Mutating an antibody Fv against a Halomonadaceae RNA-binding protein

One glutamate, in a loop of this Halomonadaceae RNA-binding protein, meets the starting antibody through a salt bridge, a hydrogen bond and side-chain packing all at once. Around it lie strand residues, mostly hydrophobic, and stretches of helix. Every structure and binding change here is a computational prediction, not an observation.

Target: MIAEAFGDTPELIDECARLVNAGIKRASCGLKVSYLAANERLPTVGQLTVVLDSLEAPVCIVALTSVTTCRFDEVTPAFAALEGEGDGTYAWWHREHVRFFQHEAAGLGVEFTDASELVLERFEKVFP

Starting Fv: VH: QITLKESGPTLVKPTQTLTLTCTFSGFFEIRINIPYSWIRQPPGKALEWLASINNYDQKSYNPSLKSRLTVTKDTSKNQVVLTMTNMDPVDTATYYCARKGLSRGYYWGQGTLVTVSS VL: DIQMTQSPSSLSTSVGDRVTITCRASQDEYTVLAWYQQKPGKAPKLLIYDASRLGSGVASRFSGSGSGTDFTFTISSLQPEDVATYFCQQTEDYPYTFGQGTKLEIK

Modelled complex:
């Protein structure tokens, strides 16, 4: 059983888990290089994932409905709105994801730029 | 729940190399990068962090000990291995494997006491 | 390196008393802080994470507070099962460091 958490702090992880469980957060994205560095295959449509809170307790189960890739500068306001984070605006999404991906890239020893490739996932809560 | 279990020798002679293995298991396979650490505690003394390794094979070492330490990870075996060279009686301690949780706190194995004496 | 200085080193008090333990970080930079309980012969148990958040299944009489360099751990009403050594840990910067511990006993 695969499990995930969304965010890099306990507060963000708990808030994102709440948003997914409420049906408000319906998408996420990650650096493609992070998948490759972990020797992970890209996820596939239909894949089930347990969403965890910051204490690693299961909150809900989601099923992937879409997996695509694009550059960071190609992410649309529609996708940012599906992530459901903050005020739902592209400006808020952009600011937070620059912070998030710069931190993740630094941990990998790579540079994050507008051209960095992302894996974009859309999903739906299927349990409970 | 993830479980961690340390294994290896409990008695080592001075100058020998210590090799400890941490085997981990859990109900969920967590896709997020979660580092594993080796931490020791001499009897009656404070805990001391030794080394960490993450899913990207990036390693960090306690600077005061780094010339003596090697940490590796074998994901196919769910194992993290610590090697510490040139053991001395002052290295007598309980050695813990720990995983840094999403809370940024650690989940700990039971520990293994390693005694270094002639 | 961030050094964690914990006080007191030992404490003897009565069941029902309020217990306060402090940790001070050697640098005024932000420190991600956890508090652990360790009973003899056992691995540490996480009580408080991120300075003030309660760990899973941890009794509500345990709490933490503070930021920057000064952090406080509190037991609001000491129970007999709380006899243990308590210590803090920072996990912001390598090398990760621990307080030297506070041995808590009941008079």
């Amino acid at each position: 059983m695969i499990a995930e958490a969304f965010g890099d702090t306990p507060e963000l992880i708990d808030e994102c888990a709440r948003l997914v469980n409420a049906g408000i957060k319906r998408a996420s994205c990650g650096l493609k290089v992070s998948y490759l560095a972990a020797n992970e295959r890209l996820p596939t449509v239909g894949q089930l994932t347990v969403v965890l809170d910051s204490l690693e307790a299961p909150v809900c189960i989601v099923a992937l409905t879409s997996v695509t890739t694009c550059r960071f500068d190609e992410v649309t306001p529609a996708f940012a709105a599906l992530e459901g984070e903050g005020d739902g605006t592209y400006a808020w999404w952009h600011r937070e994801h620059v912070r998030f991906f710069q931190h993740e890239a630094a941990g990998l020893g790579v540079e994050f730029t507008d051209a960095s490739e992302l894996v974009l996932e859309r999903f739906e809560k299927v349990f409970p | 729940q993830i479980t961690l279990k340390e294994s290896g020798p409990t008695l080592v002679k001075p100058t020998q190399t210590l090799t400890l293995t941490c085997t981990f298991s859990g109900f969920f396979e967590i896709r997020i990068n979660i580092p594993y650490s080796w931490i020791r505690q001499p009897p009656g003394k404070a805990l001391e962090w030794l080394a960490s390794i993450n899913n990207y094979d990036q390693k960090s070492y306690n600077p005061s000990l780094k010339s003596r330490l090697t940490v590796t990870k074998d994901t196919s075996k769910n194992q993290v291995v610590l090697t510490m060279t040139n053991m001395d009686p002052v290295d007598t301690a309980t050695y813990y494997c720990a995983r840094k949780g999403l809370s940024r706190g650690y989940y700990w194995g039971q520990g293994t006491l390693v005694t270094v004496s002639s | 390196d961030i050094q964690m200085t914990q006080s007191p080193s030992s404490l003897s008090t009565s069941v029902g008393d309020r217990v306060t333990i402090t940790c001070r970080a050697s640098q005024d930079e932000y420190t991600v802080l956890a508090w652990y309980q360790q009973k003899p012969g056992k691995a540490p148990k996480l009580l408080i994470y991120d300075a003030s958040r309660l760990g899973s299944g941890v009794a509500s009489r345990f709490s933490g507070s503070g930021s920057g360099t000064d952090f406080t751990f509190t037991i609001s009403s000491l129970q007999p099962e709380d006899v243990a050594t308590y210590f803090c840990q920072q996990t912001e910067d390598y090398p990760y460091t621990f307080g030297q511990g506070t041995k808590l006993e009941i008079k």

That glutamate is target E56. Binder residues are marked HC (heavy chain) or LC (light chain), and unmarked residues belong to the target. Numbering runs sequentially along each chain.

Mutant 1. HC Y56Q replaces a CDR-H2 tyrosine that rests on target A37, A38 and L108. With this mutation, the binder is predicted to bind less avidly. Glutamine reaches the same residues, but its polar amide probably covers this nonpolar helical patch less well than an aromatic ring. The starting design remains the running best.

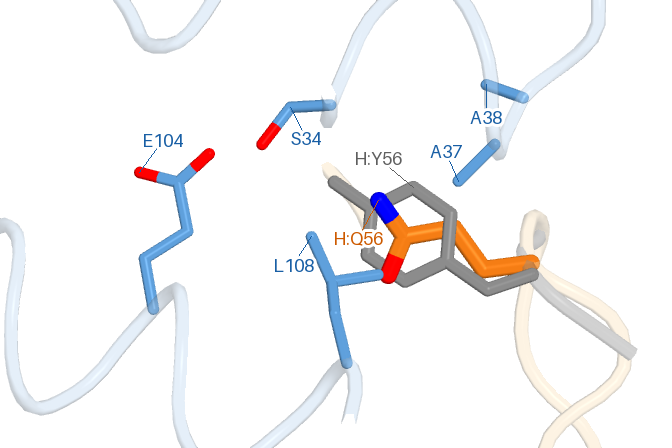
HC Y56Q beside target A37, A38 and L108, with the old side chain gray, the new one orange and the target residues blue. Only one of the repeated predictions is pictured each time, with dashes for its possible hydrogen bonds; the text goes by what most predictions agree on, which may be fewer bonds.

Mutant 2. HC Q58M alters a CDR-H2 glutamine that hydrogen-bonds to the backbone of target G107. HC R104T alters a CDR-H3 arginine that bonds to the D8 backbone and lies against T9 and P10. Introduced into the running best, they produce a large loss in predicted binding. Methionine lies against G107 and L108, threonine makes no lasting contact, and HC L102 slips off A5 and L52. Either lost hydrogen bond could contribute.

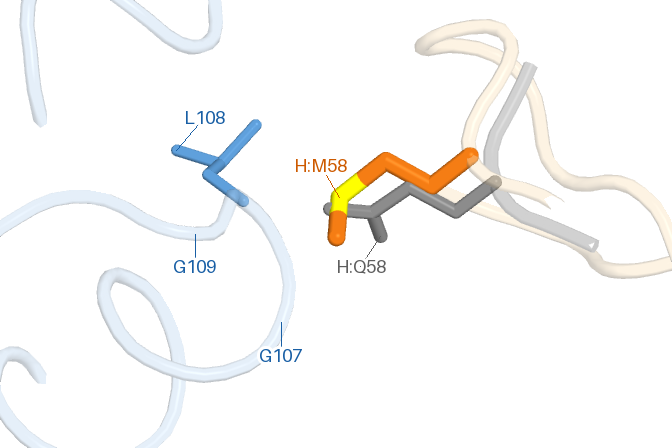
HC Q58M beside target G107, L108 and G109.

Mutant 3. HC Q58G removes the side chain bonded to target G107, while LC V32S changes a CDR-L1 valine with no stable contact. In modelled binding, this mutant is impaired. Neither new residue engages the target. The missing hydrogen bond is a plausible cause, though the two mutations are not separated.

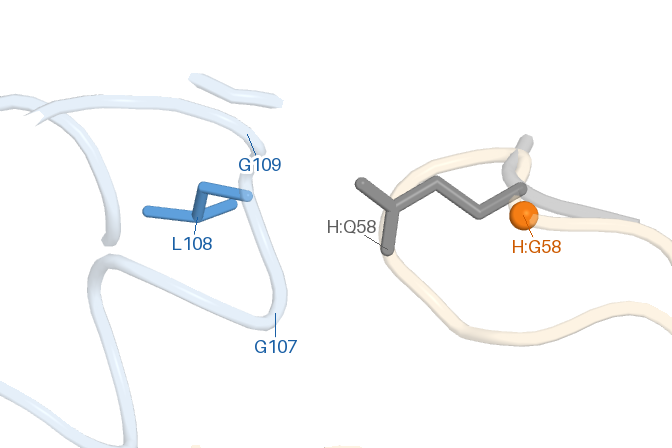
HC Q58G beside target G107, L108 and G109.

Mutant 4. HC N55K and HC S60Y both fall in CDR-H2, where the asparagine grazes target A37 and A38 and the serine has no regular partner. Carrying both, the binder forms a predicted interaction stronger than that of the running best, so both are kept. Lysine lies against A38 and forms a salt bridge with E40, while tyrosine stays unengaged. Some CDR-H1 contacts also shift. The new charge pair is the likeliest explanation, but it is not tested alone.

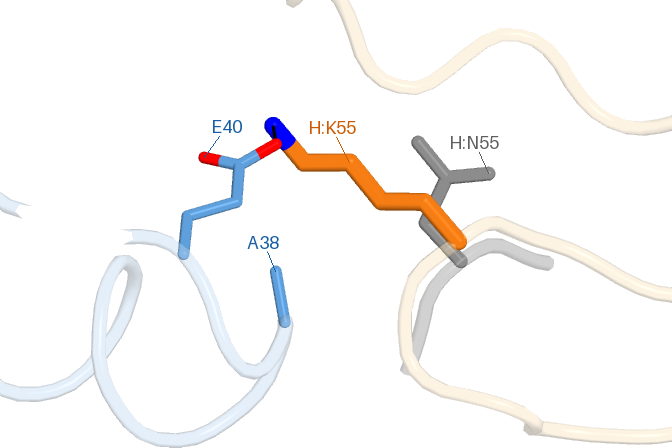
HC N55K beside target A38 and E40.

Mutant 5. HC E29D shortens a CDR-H1 glutamate whose backbone hydrogen-bonds to the backbone of target M1 and A3. LC L54K replaces a CDR-L2 leucine that brushes target L55. The computed consequence is that binding worsens sharply. Neither new residue holds a contact, and the antibody docks differently. Aspartate generally suits an extended backbone less well than glutamate, which may undo the strand pairing, although the lysine could share the blame.

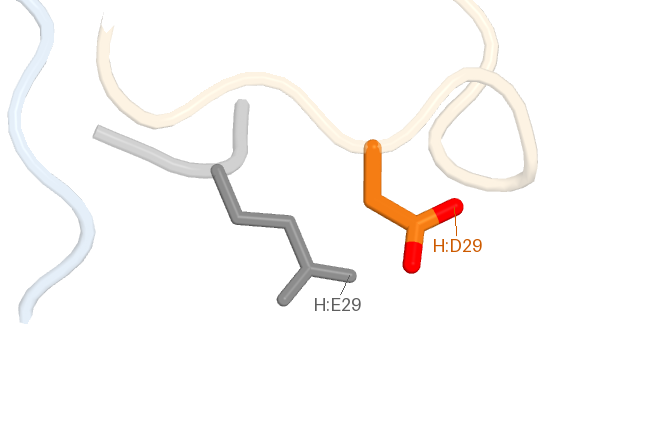
HC E29D, with the old binder laid onto the new pose and no target residue near enough to draw.

Mutant 6. HC S103M changes a CDR-H3 serine paired backbone to backbone with target S54. LC Y49V changes a framework tyrosine that hydrogen-bonds to S54 and covers P10 and L55. Per the model, binding moves downward. Methionine touches P10, S54 and L55 without the backbone bond, and valine falls out of contact. LC R53 gains a salt bridge with E11, but the new contacts apparently fail to replace the old ones.

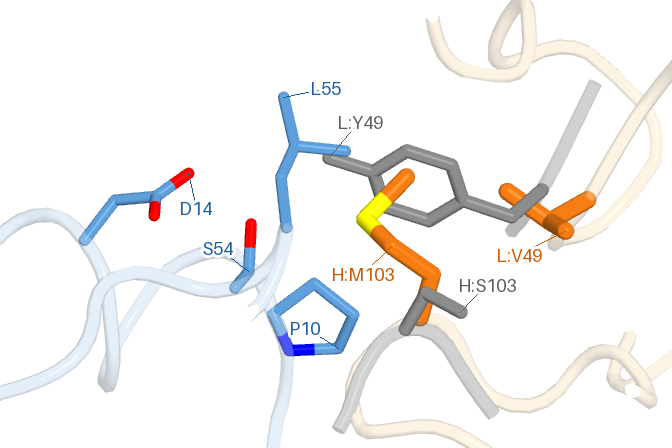
HC S103M and LC Y49V beside target P10, D14, S54 and L55.

Mutant 7. HC I34L swaps a CDR-H1 isoleucine, which has no persistent target contact, for its isomer. With leucine here, the binder is expected to bind more avidly, and the mutation is carried forward. Leucine only skims E56, but HC F28 and HC I30 settle onto L52, and HC Y107 hydrogen-bonds to the backbone of L55. The benefit is probably indirect, with the different branching helping neighbouring residues to seat.

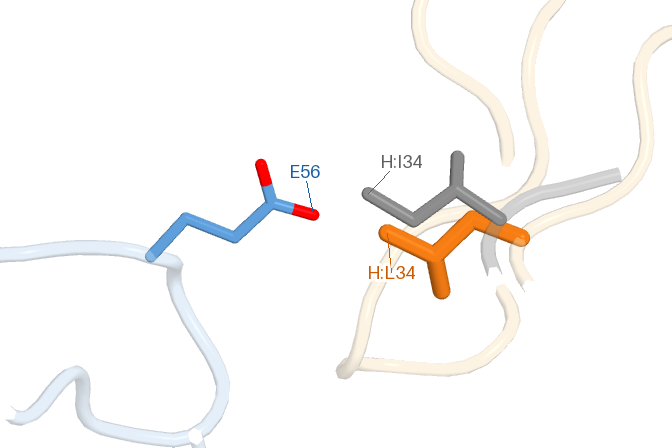
HC I34L beside target E56.

Mutant 8. HC I30P replaces the CDR-H1 isoleucine on target L52, and HC Y56N replaces the tyrosine on A37, A38 and L108. Introduced into the running best, the pair produces a steep loss in computed binding. Proline still meets L52, but neighbouring HC E29 loses its backbone bonds to M1 and A3. Asparagine hardly reaches A37 and L108. A distorted strand pairing and an uncovered hydrophobic patch may both matter.

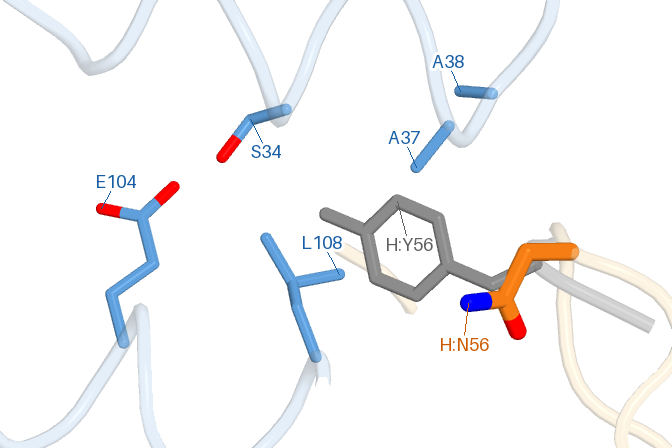
HC Y56N beside target S34, A37, A38 and L108.

Mutant 9. HC K55Y replaces the lysine that contacts target A38 and E40. HC L102T replaces a CDR-H3 leucine nestled among A5, I13, L52, S54 and E56, its backbone bonded to E56. In predicted binding, the mutant is severely impaired. No reliable docked arrangement emerges, so new contacts cannot be described. Losing a salt bridge and putting a small polar residue in a largely hydrophobic pocket are both plausible causes.

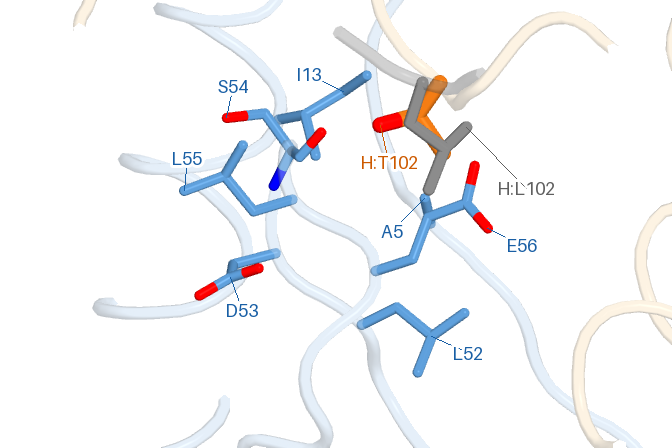
HC L102T laid onto the earlier design's pose, among target A5, I13, L52, S54 and E56.

Mutant 10. LC G55H and LC S56M enlarge two CDR-L2 residues that lightly touch target L55. Carrying them, the binder forms a modelled interaction that roughly matches that of the running best, and they are not kept. Methionine now rests on L55 while histidine remains marginal. HC Y107 and LC Y49 lose their hydrogen bonds, so gains and losses may cancel.

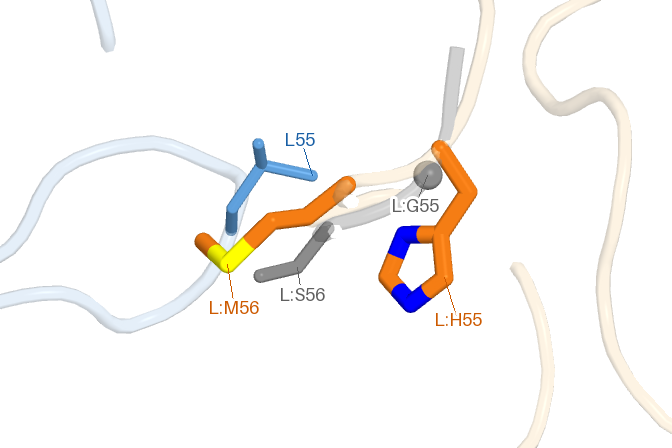
LC G55H and LC S56M beside target L55.

Mutant 11. HC E29T changes only the glutamate whose backbone pairs with target M1 and A3. The predicted consequence is that binding worsens greatly. Threonine makes glancing contacts with A3, E4, A5 and L52, the pairing disappears, and HC F28 leaves A3, V50 and L52. Although the lost bonds belong to the backbone, the side chain probably helps set the loop shape that permits them, which also fits the aspartate mutant.

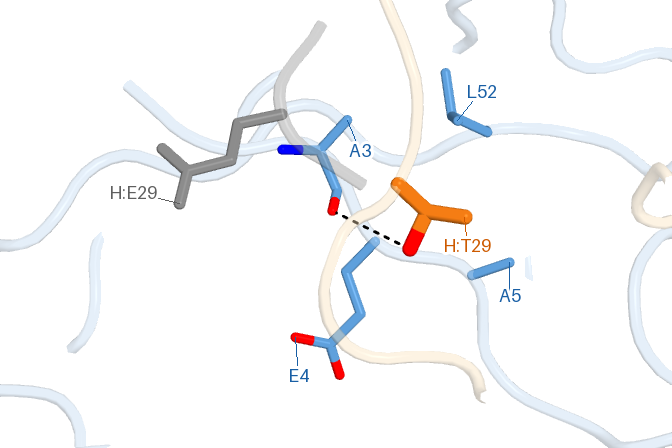
HC E29T near target A3, E4, A5 and L52, with the old binder laid onto the new pose.

Mutant 12. HC R31E reverses the charge of a CDR-H1 arginine that forms a salt bridge with target E40, touches I2 and E4, and pairs with the A3 backbone. HC R99Q neutralizes the CDR-H3 salt-bridge partner of E56. Per the model, binding moves far below the running best. The antibody can no longer be placed with confidence. This acidic surface probably needs positive partners and would tend to repel an added glutamate.

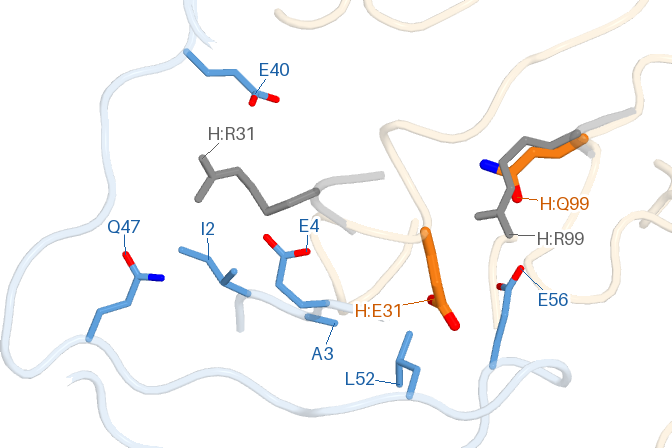
HC R31E and HC R99Q laid onto the earlier design's pose, near target I2, A3, E4, E40 and E56.

Mutant 13. HC I32N changes a CDR-H1 isoleucine lying against target A5, and LC E29I changes a CDR-L1 glutamate with no settled contact. With both, the binder is predicted to bind more avidly and becomes the running best. Asparagine keeps the A5 contact and adds a hydrogen bond to its backbone, while the new isoleucine stays unengaged. HC I30 also reaches E56, and LC R53 reaches E11. The added bond may secure the target strand, though neither mutation is tested alone.

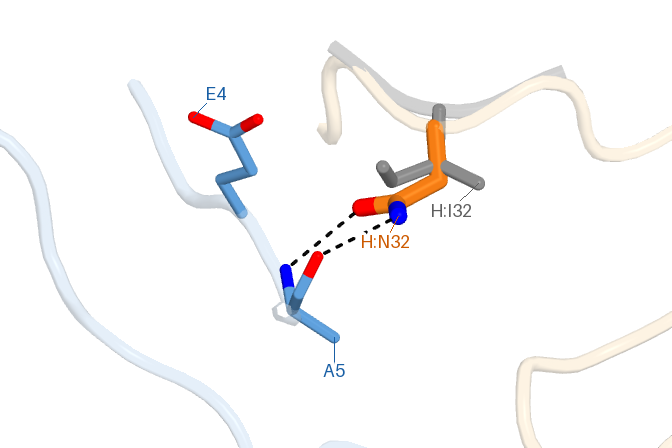
HC I32N beside target E4 and A5.

Mutant 14. HC R31M puts a long, uncharged side chain in place of the arginine that contacts target I2, the A3 backbone and E40. Introduced into the running best, it produces a large loss in predicted binding. No trustworthy pose remains. Since both methionine and glutamate appear in poor mutants, this position probably needs the charge and hydrogen bonding of arginine as well as its length.

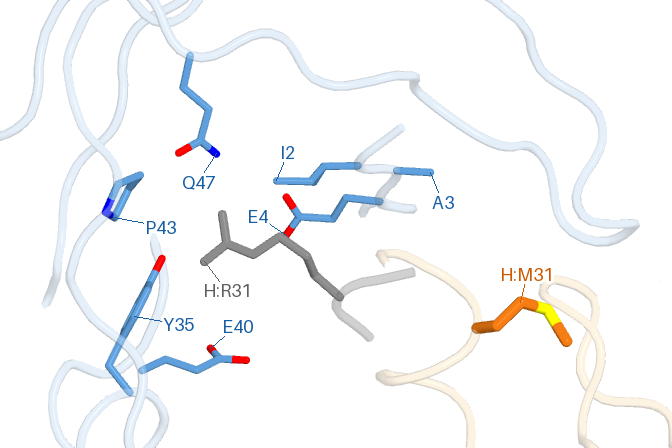
HC R31M laid onto the earlier design's pose, near target I2, A3, E4 and E40.

Mutant 15. HC K100L replaces a CDR-H3 lysine that has no consistent target partner. In computed binding, the mutant is essentially unchanged, and the running best stands. Leucine finds no partner either. A positive charge seems to add little when it is not paired with a target acid.

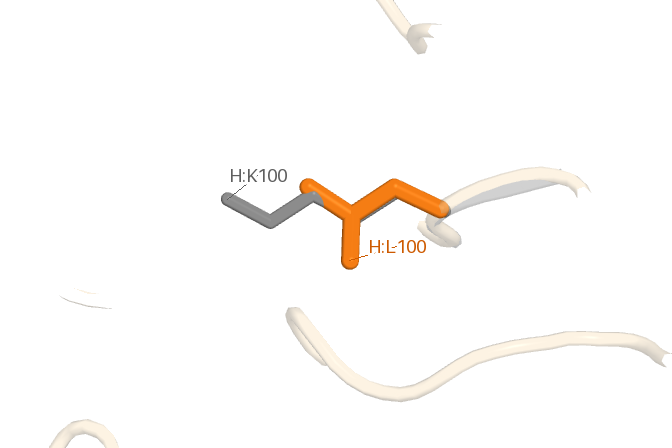
HC K100L, with no target residue near enough to draw.

Mutant 16. LC V32T replaces the unengaged CDR-L1 valine with a polar residue of similar shape. Carrying it, the binder forms a predicted interaction about equal to that of the running best, so valine stays. Threonine also makes no lasting contact, although HC R31 picks up E4. The position apparently tolerates a swap that preserves shape.

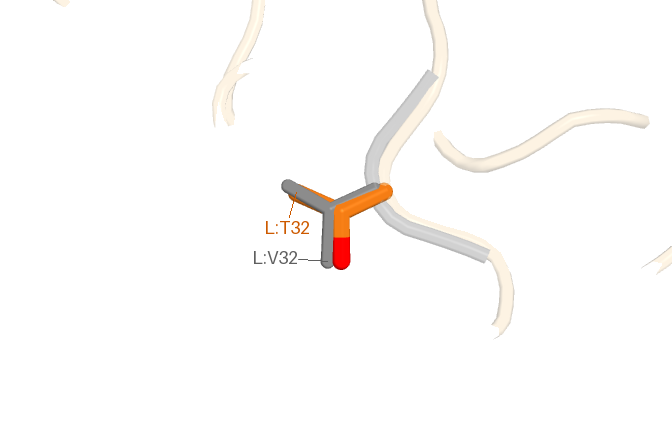
LC V32T, with no target residue near enough to draw.

The best design overall is mutant 13, which carries HC I32N, HC I34L, HC N55K, HC S60Y and LC E29I. Its interface is modelled with confidence, and its predicted binding is far better than that of the start.

Final Fv: VH: QITLKESGPTLVKPTQTLTLTCTFSGFFEIRNNLPYSWIRQPPGKALEWLASINKYDQKYYNPSLKSRLTVTKDTSKNQVVLTMTNMDPVDTATYYCARKGLSRGYYWGQGTLVTVSS VL: DIQMTQSPSSLSTSVGDRVTITCRASQDIYTVLAWYQQKPGKAPKLLIYDASRLGSGVASRFSGSGSGTDFTFTISSLQPEDVATYFCQQTEDYPYTFGQGTKLEIK

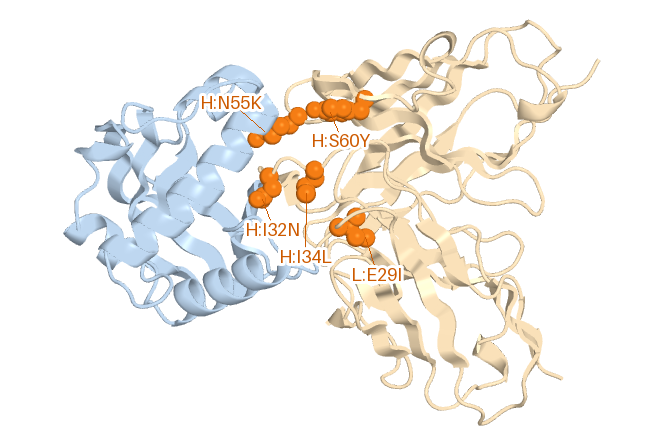
The whole final complex, with the target pale blue, the binder pale orange and the side chains that differ from the start as orange spheres.

What does this target want from a binder? The predictions favor a CDR-H1 that pairs with the backbone of the target's N-terminal strand, with glutamate at HC 29 and arginine at HC 31. Alongside them, hydrophobic HC F28 and HC I30 cover the surface around L52, leucine suits HC 34, and an amide at HC 32 can bond to the A5 backbone.

They also favor positive charges placed directly against target acids: HC R31 and HC K55 at E40, and HC R99 at E56. The A37, A38 and L108 patch prefers an aromatic ring at HC 56. Paired mutations suggest keeping the leucine at HC 102, the tyrosine at LC 49, the arginine at HC 104 and the hydrogen bonds of HC Q58 and HC S103. The support for HC N32, HC K55 and HC R99 likewise comes only from pairs.

The changes to avoid, by these predictions, are those that disturb the CDR-H1 pairing, remove a paired positive charge, or put smaller polar side chains on the hydrophobic patches. Extra packing offers no expected gain where it costs existing hydrogen bonds.